Scientist: The target is transcription elongation factor GreA from Katanobacteria: MYIKDKNEKVMLTKEGLEELKRELQELIDVKRPEVVTKISVARDMGDLSENAAYVSARDQQAFIEGRISELEDIIKKAVVSTGVSSGGIVSVGSKIRVHVDGGEEEYIVVGAPEADPKEGKISHESPLGNALVGKKVGDKVEIEAPMGKLVYTILSVS

The starting nanobody, numbered sequentially rather than by an antibody scheme, is: QVQLVESGGGLVQAGGSLRLSCTASGRTFDDYAMAWFRQAPGKERDRVSAISWSGGSTWYHDSVKGRFTISRDNAKNTVYLQMNSLKPEDTAVYYCAALDRLVSASGDSFDYWGQGTQVTVSS

The two are predicted to dock like this:
Amino acid sequence: MYIKDKNEKVMLTKEGLEELKRELQELIDVKRPEVVTKISVARDMGDLSENAAYVSARDQQAFIEGRISELEDIIKKAVVSTGVSSGGIVSVGSKIRVHVDGGEEEYIVVGAPEADPKEGKISHESPLGNALVGKKVGDKVEIEAPMGKLVYTILSVS
Amino acid sequence: QVQLVESGGGLVQAGGSLRLSCTASGRTFDDYAMAWFRQAPGKERDRVSAISWSGGSTWYHDSVKGRFTISRDNAKNTVYLQMNSLKPEDTAVYYCAALDRLVSASGDSFDYWGQGTQVTVSS
């Protein structure tokens, strides 16, 4: 059974794509050689089946190789959004100002790999980001959150 | 970092009332949605009630709806849980928790937790 969703494009900002490329290069040039060395050193120190340093280094290697593979796939599938919305419609890369719960918040809608909610970067695939994409100034979206329903009103799109 | 301290727990007879308080220190309280959780012996921790950072939105577990009221006073950095018509089933350790408003729509993991306060309801 095929899962065709593996071939879907990944929407990113230009800045997001460059950051992922830098992360990939650091993993390949720095982290991968480091963990190979850690494994070699740990192997030299004794019984591999019960060597905590060896097990830890092998776990780290698996994480590094998995992340490298993931980043290579993301970059291969990347589609860069300019962030300029035609007609003031929210899209990946849009900077939006909203009213929610008695105050104003500012977000940038980004690709899923770029998400960092504490920095105001929300994934277009998140409940909030998905609801906002395609909307314009004056529109309202309702999100179910742990503290109840939240209503976001779009104040500006840039 | 936010530190949360609960108070107001204790022993009360069924049908009685208690008011729990949770006071926050550290970062600006207005940045956090707040919640009360409870955990009875041998059970998983359950969300009891939650309130948005302004107080404009609230949520209640069905088992407490109509009996418990959550509120907050941002000037005092305090969230309250008014518990009325208490039942023995409400017996638990009650925890205060905080969630940063910038991540509130992305998940239901609360970042900061108090030490808890015991509530015991006798029949």
């Amino acid at each position: 059974m095929y899962i065709k969703d593996k071939n879907e494009k990944v929407m990113l900002t230009k800045e997001g794509l460059e950051e992922l490329k830098r992360e990939l290069q650091e993993l390949i040039d720095v982290k991968r050689p480091e963990v190979v060395t850690k494994i070699s050193v740990a192997r030299d120190m004794g019984d591999l089946s019960e060597n905590a340093a060896y097990v830890s280094a092998r776990d780290q290697q698996a994480f590094i190789e998995g992340r490298i593979s993931e980043l290579e796939d993301i970059i291969k599938k990347a589609v860069v959004s300019t962030g300029v919305s035609s007609g003031g419609i929210v899209s990946v890369g849009s900077k939006i100002r909203v009213h929610v719960d008695g105050g104003e918040e500012e977000y940038i809608v980004v690709g899923a790999p770029e998400a960092d909610p504490k920095e105001g970067k929300i994934s277009h695939e998140s409940p909030l980001g998905n609801a906002l994409v395609g909307k314009k100034v004056g529109d309202k979206v309702e999100i179910e959150a742990p503290m109840g329903k939240l209503v976001y009103t779009i104040l500006s799109v840039s | 970092q936010v530190q949360l301290v609960e108070s107001g727990g204790g022993l009360v007879q069924a049908g009685g009332s208690l008011r729990l308080s949770c006071t926050a220190s550290g970062r600006t309280f207005d940045d956090y949605a707040m919640a009360w959780f409870r955990q009875a012996p041998g059970k998983e921790r359950d969300r009891v009630s939650a309130i948005s950072w302004s107080g404009g939105s609230t949520w209640y577990h069905d088992s407490v709806k109509g009996r418990f009221t959550i509120s907050r006073d941002n000037a005092k950095n305090t969230v309250y849980l008014q518990m009325n018509s208490l039942k023995p089933e409400d017996t638990a350790v009650y925890y205060c928790a905080a969630l940063d408003r910038l991540v509130s729509a992305s998940g239901d993991s609360f970042d900061y937790w108090g030490q808890g306060t015991q509530v015991t309801v006798s029949s």

Colleague: All structures and effects here are computed predictions, so real binding may differ.

Scientist: Briefly, for the first round: V103Y in the binder's CDR3, and binding?

Colleague: No predicted effect. Valine rests against target P117, and tyrosine also reaches K118, but the extra contact brings no clear benefit. The starting design remains the baseline.

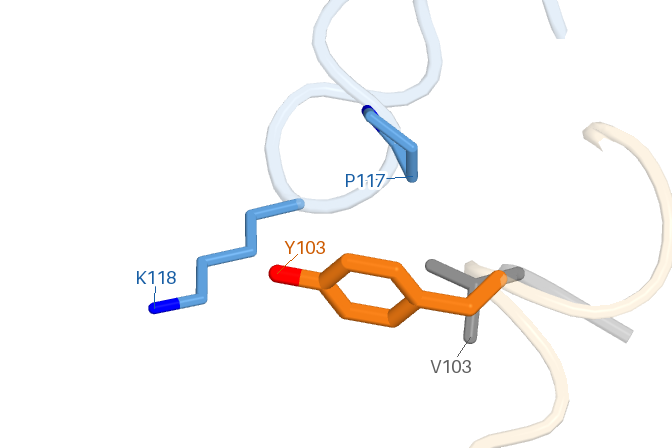
V103Y beside target P117 and K118, with the old side chain gray, the new one orange and target residues blue. These views use one predicted model apiece and draw its polar contacts as dashes; the discussion ignores those that don't recur across predictions.

Scientist: What's S54N, in CDR2, likely to do to binding?

Colleague: Likely diminish it. Serine makes several hydrogen bonds with target D101, whereas asparagine packs there and keeps only the bond to its backbone. Binder W53 also trades its D101 contacts for a hydrogen bond to target E105. Binder S57 picks up bonds to D101, apparently too little compensation.

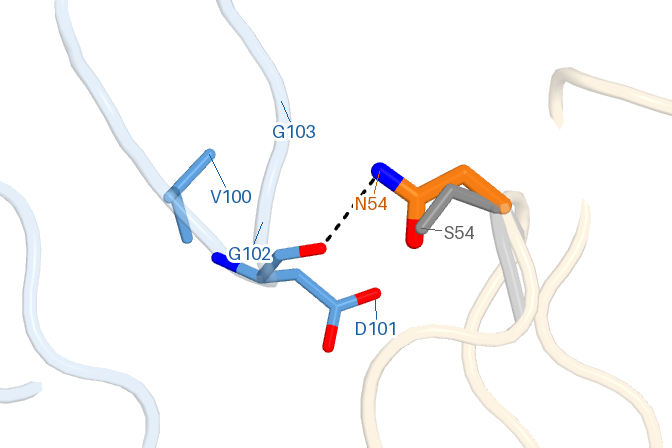
S54N near target V100 and D101, with the old binder laid onto the new pose.

Scientist: Do A50T in CDR2, plus L99K and V103R in CDR3, give better affinity than the baseline has?

Colleague: No, far poorer predicted affinity, with no reliable binding pose. In the baseline, A50 touches target M147, L99 grazes P146 and M147, and V103 meets P117. Polar or charged groups may suit these nonpolar surfaces badly, but no single substitution can be blamed.

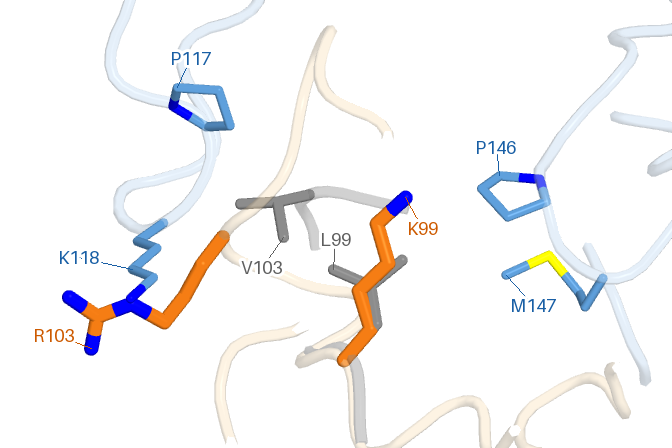
V103R and L99K laid onto the earlier pose, near target P117, K118, P146 and M147.

Scientist: Briefly: S54D and binding?

Colleague: It's predicted to impair it severely, leaving the binder without a dependable placement. Aspartate's side chain cannot donate a hydrogen bond as serine's does, and it probably repels target D101. Asparagine's setback suggests size matters too.

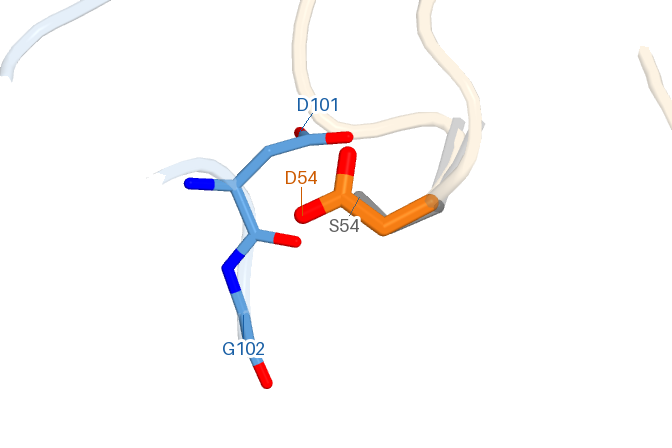
S54D laid onto the earlier pose, beside target D101 and G102.

Scientist: What are L102T, V103P and S106A, all in CDR3, likely to do?

Colleague: Likely nothing. Position 102 moves from target K118 to P117, position 103 moves from P117 to Y107 and L128, and 106 loses its faint touch on P117. The loop seems to swap contacts without net gain, so the baseline stays.

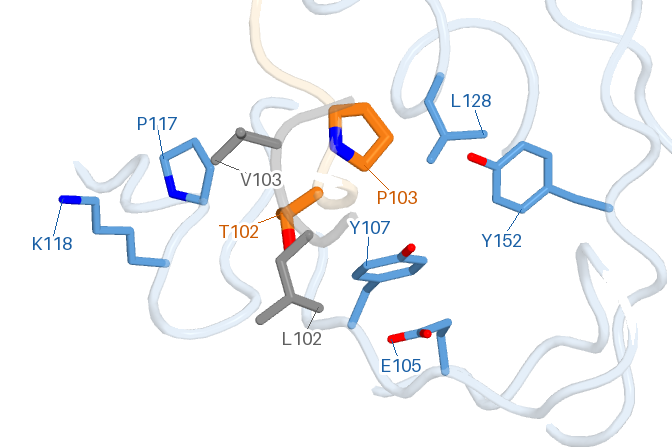
V103P and L102T among target Y107, P117, K118 and L128.

Scientist: Does W53V, in CDR2, give better affinity than the baseline has?

Colleague: No, the expected affinity is far poorer, and no convincing pose emerges. Tryptophan covers target V100, D101 and L150 and hydrogen-bonds to D101. Valine is presumably too small to span that patch, and its side chain cannot form hydrogen bonds.

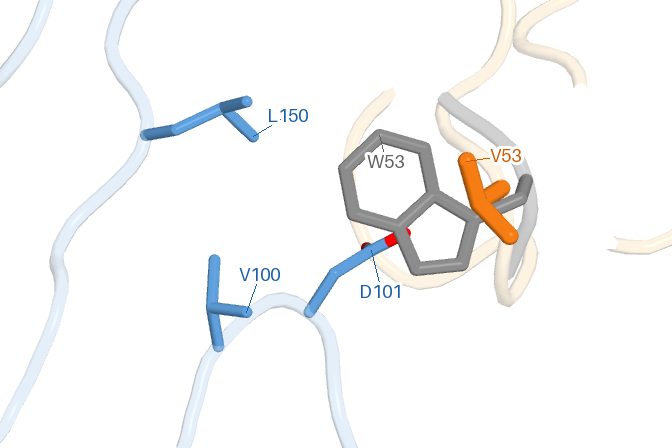
W53V beside target V100, D101 and L150.

Scientist: Briefly: W59T, also in CDR2, and binding?

Colleague: It improves it in the prediction, making this the new baseline. Tryptophan only packs against target M147. Threonine keeps that contact and hydrogen-bonds to the backbone of P146, while binder A105 gains contact with target I143. A small polar side chain seems to fit this target loop better.

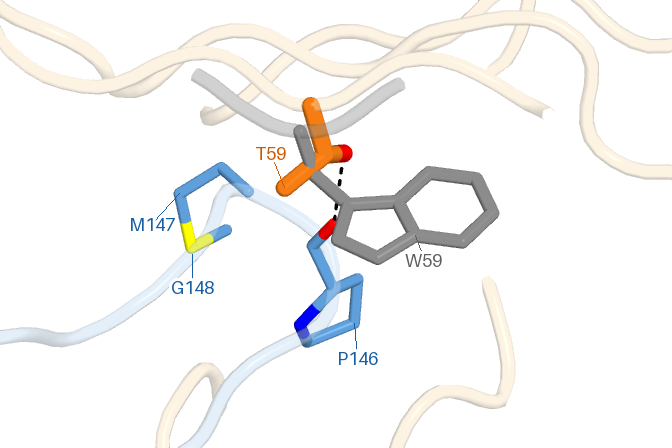
W59T beside target P146, M147 and G148.

Scientist: What's S104L, in CDR3, likely to do to binding?

Colleague: Likely enhance it, so it joins the baseline. Serine only skims target A145, P146, M147 and L150, whereas leucine settles against A145, M147 and L150. Binder A105 also gains packing on target Y107 and a backbone hydrogen bond with L128. CDR2 loses two hydrogen bonds to M147's backbone, but covering the hydrophobic patch plausibly outweighs that.

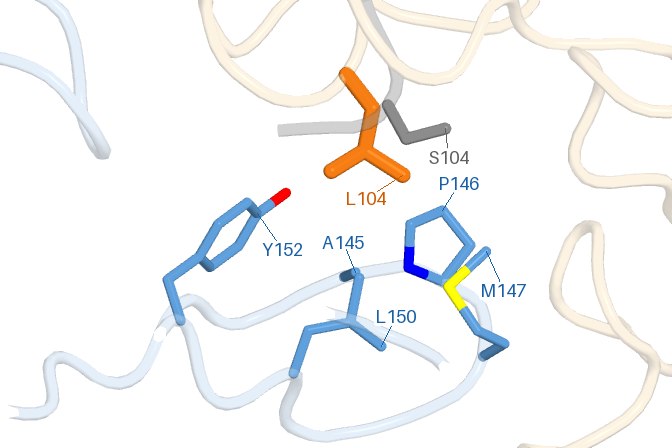
S104L among target A145, P146, M147 and L150.

Scientist: Does L102F give better affinity than this baseline has?

Colleague: No, about equal predicted affinity. Leucine now lies against target Y107. Phenylalanine keeps that contact and extends to E105, which isn't enough to change the baseline.

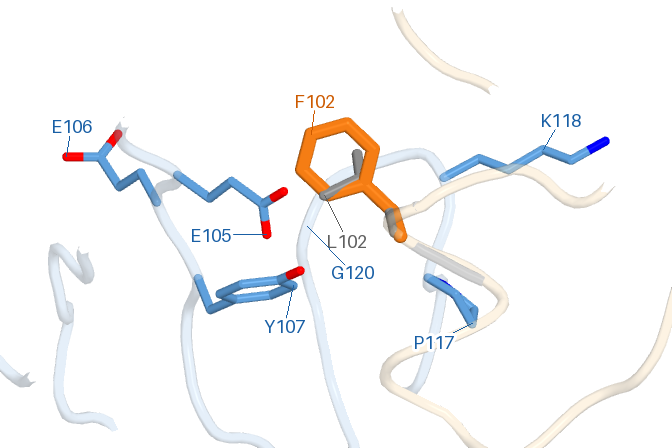
L102F near target E105 and Y107.

Scientist: Briefly: S106A alone, and binding?

Colleague: No effect is expected, and the baseline holds. Both residues sit against target P117, so serine's hydroxyl appears dispensable.

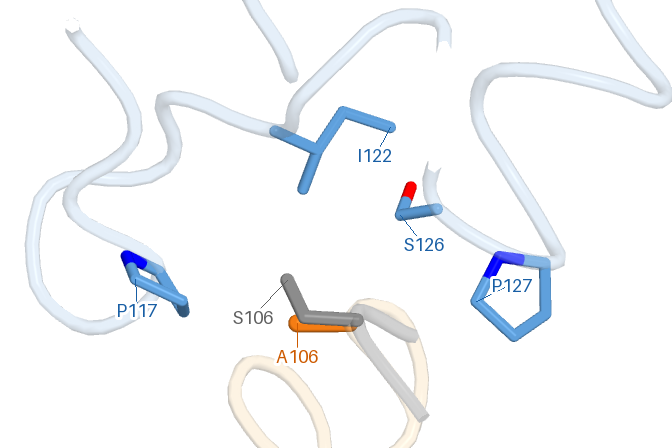
S106A near target P117, S126 and P127.

Scientist: What's L102M likely to do?

Colleague: Likely nothing, so it isn't kept. Methionine leans on target Y107 just as leucine does. This position seems to accept several hydrophobic shapes.

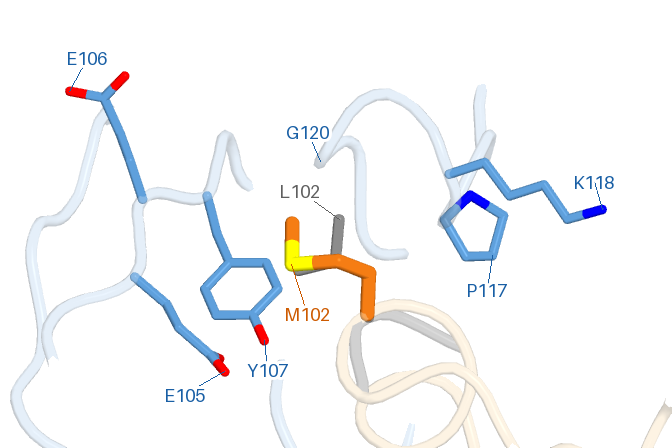
L102M near target E105 and Y107.

Scientist: Does S106M give better affinity than the baseline has?

Colleague: No, poorer predicted affinity. Methionine retains serine's contact with target P117 and adds S126, so the contacts alone don't explain the drop. Since alanine is tolerated, the site may favor small residues.

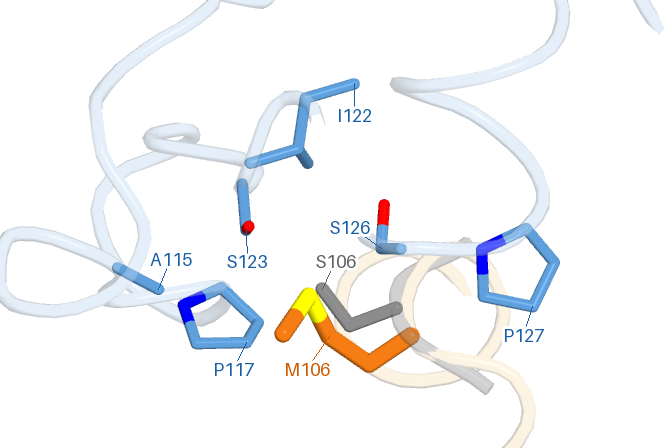
S106M near target P117 and S126.

Scientist: Briefly: S57P, in CDR2, and binding?

Colleague: No predicted effect. Proline keeps serine's contact with target M147 and adds L150, but binder W53 loses its backbone hydrogen bond to target D101. Gain and loss may cancel, and serine stays.

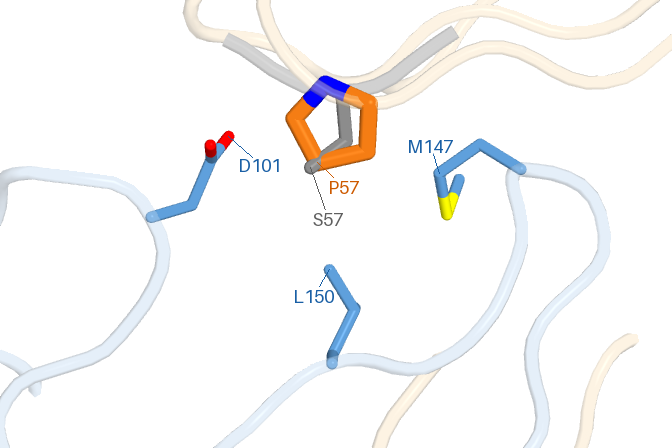
S57P near target D101, M147 and L150.

Scientist: What are L102F, S106A and D111E, together in CDR3, likely to do?

Colleague: Likely enhance binding, and all three enter the baseline. F102 adds target E105 to its Y107 contact, and A106 stays on P117. D111 has lost its starting salt bridge with target K118 by this stage, and the longer glutamate restores it. That may explain the gain, since the other two are neutral individually, but D111E is never tried alone.

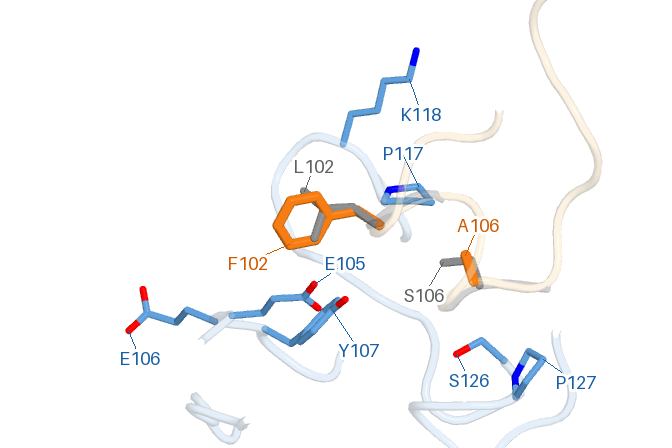
L102F and S106A near target E105, Y107 and P117.

Scientist: Do I51F, S54Y and T59L, all in CDR2, give better affinity than the baseline has?

Colleague: No, far poorer predicted affinity, and the pose becomes unreliable. In the baseline, I51 brushes target M147, S54 hydrogen-bonds to D101, and T59 to P146's backbone. Tyrosine may crowd D101, and leucine lacks threonine's hydroxyl, but the three effects can't be separated.

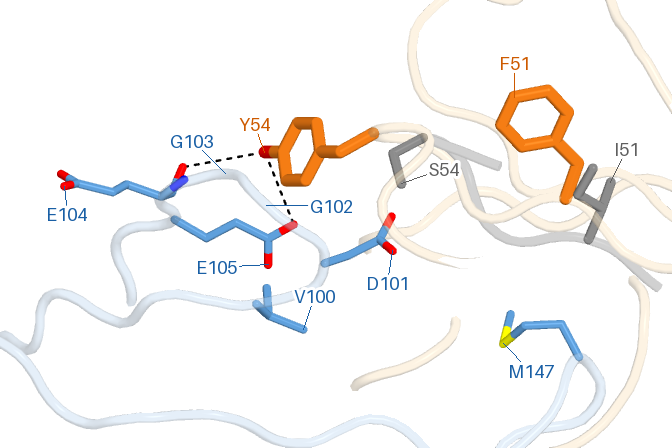
S54Y and I51F laid onto the earlier pose, near target D101 and M147.

Scientist: Briefly: A50V and binding?

Colleague: No effect is expected. Valine touches target P146 and M147 as alanine does. Binder Y112 gains a hydrogen bond to target K118 without clear benefit, so alanine stays.

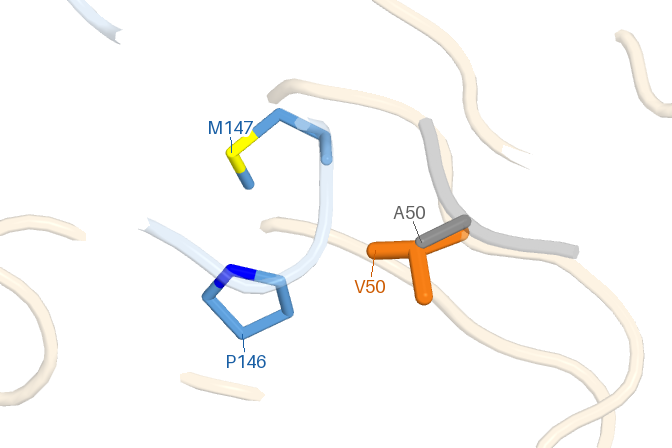
A50V beside target P146 and M147.

Scientist: Which design comes out best overall?

Colleague: The one carrying W59T, L102F, S104L, S106A and D111E. Its predicted binding is far better than the starting design's, though the modelled interface is only moderately certain. Its sequence is: QVQLVESGGGLVQAGGSLRLSCTASGRTFDDYAMAWFRQAPGKERDRVSAISWSGGSTTYHDSVKGRFTISRDNAKNTVYLQMNSLKPEDTAVYYCAALDRFVLAAGDSFEYWGQGTQVTVSS

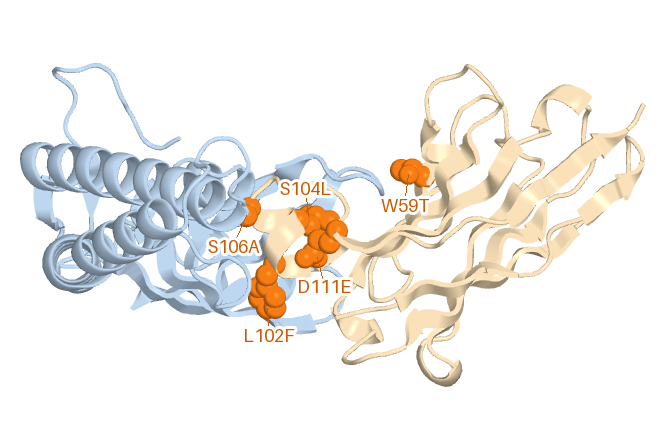
The final complex, with the target pale blue, the binder pale orange and side chains that differ from the start as orange spheres.

Scientist: So what does this target want from a binder?

Colleague: The predictions favor hydrogen bonds around target D101, supplied by binder S52, W53 and S54, with the large aromatic at 53 also covering target V100 and L150.

They favor hydrophobic cover for the target's A145, P146, M147 and L150. Binder L104 provides it alongside A50 and F110, while a small hydroxyl side chain at 59 bonds to P146's backbone.

Elsewhere in CDR3, a hydrophobic residue at 102 and alanine at 105 meet target Y107, with A105 also bonding to L128's backbone, and a small residue at 106 sits against P117. Opposite charges pair binder R101 with target E105, and binder E111 with target K118.

The predictions argue against shrinking W53, putting a larger or acidic residue at 54, or a long side chain at 106. Extra contact alone, as with Y103 or M106, doesn't ensure better predicted binding.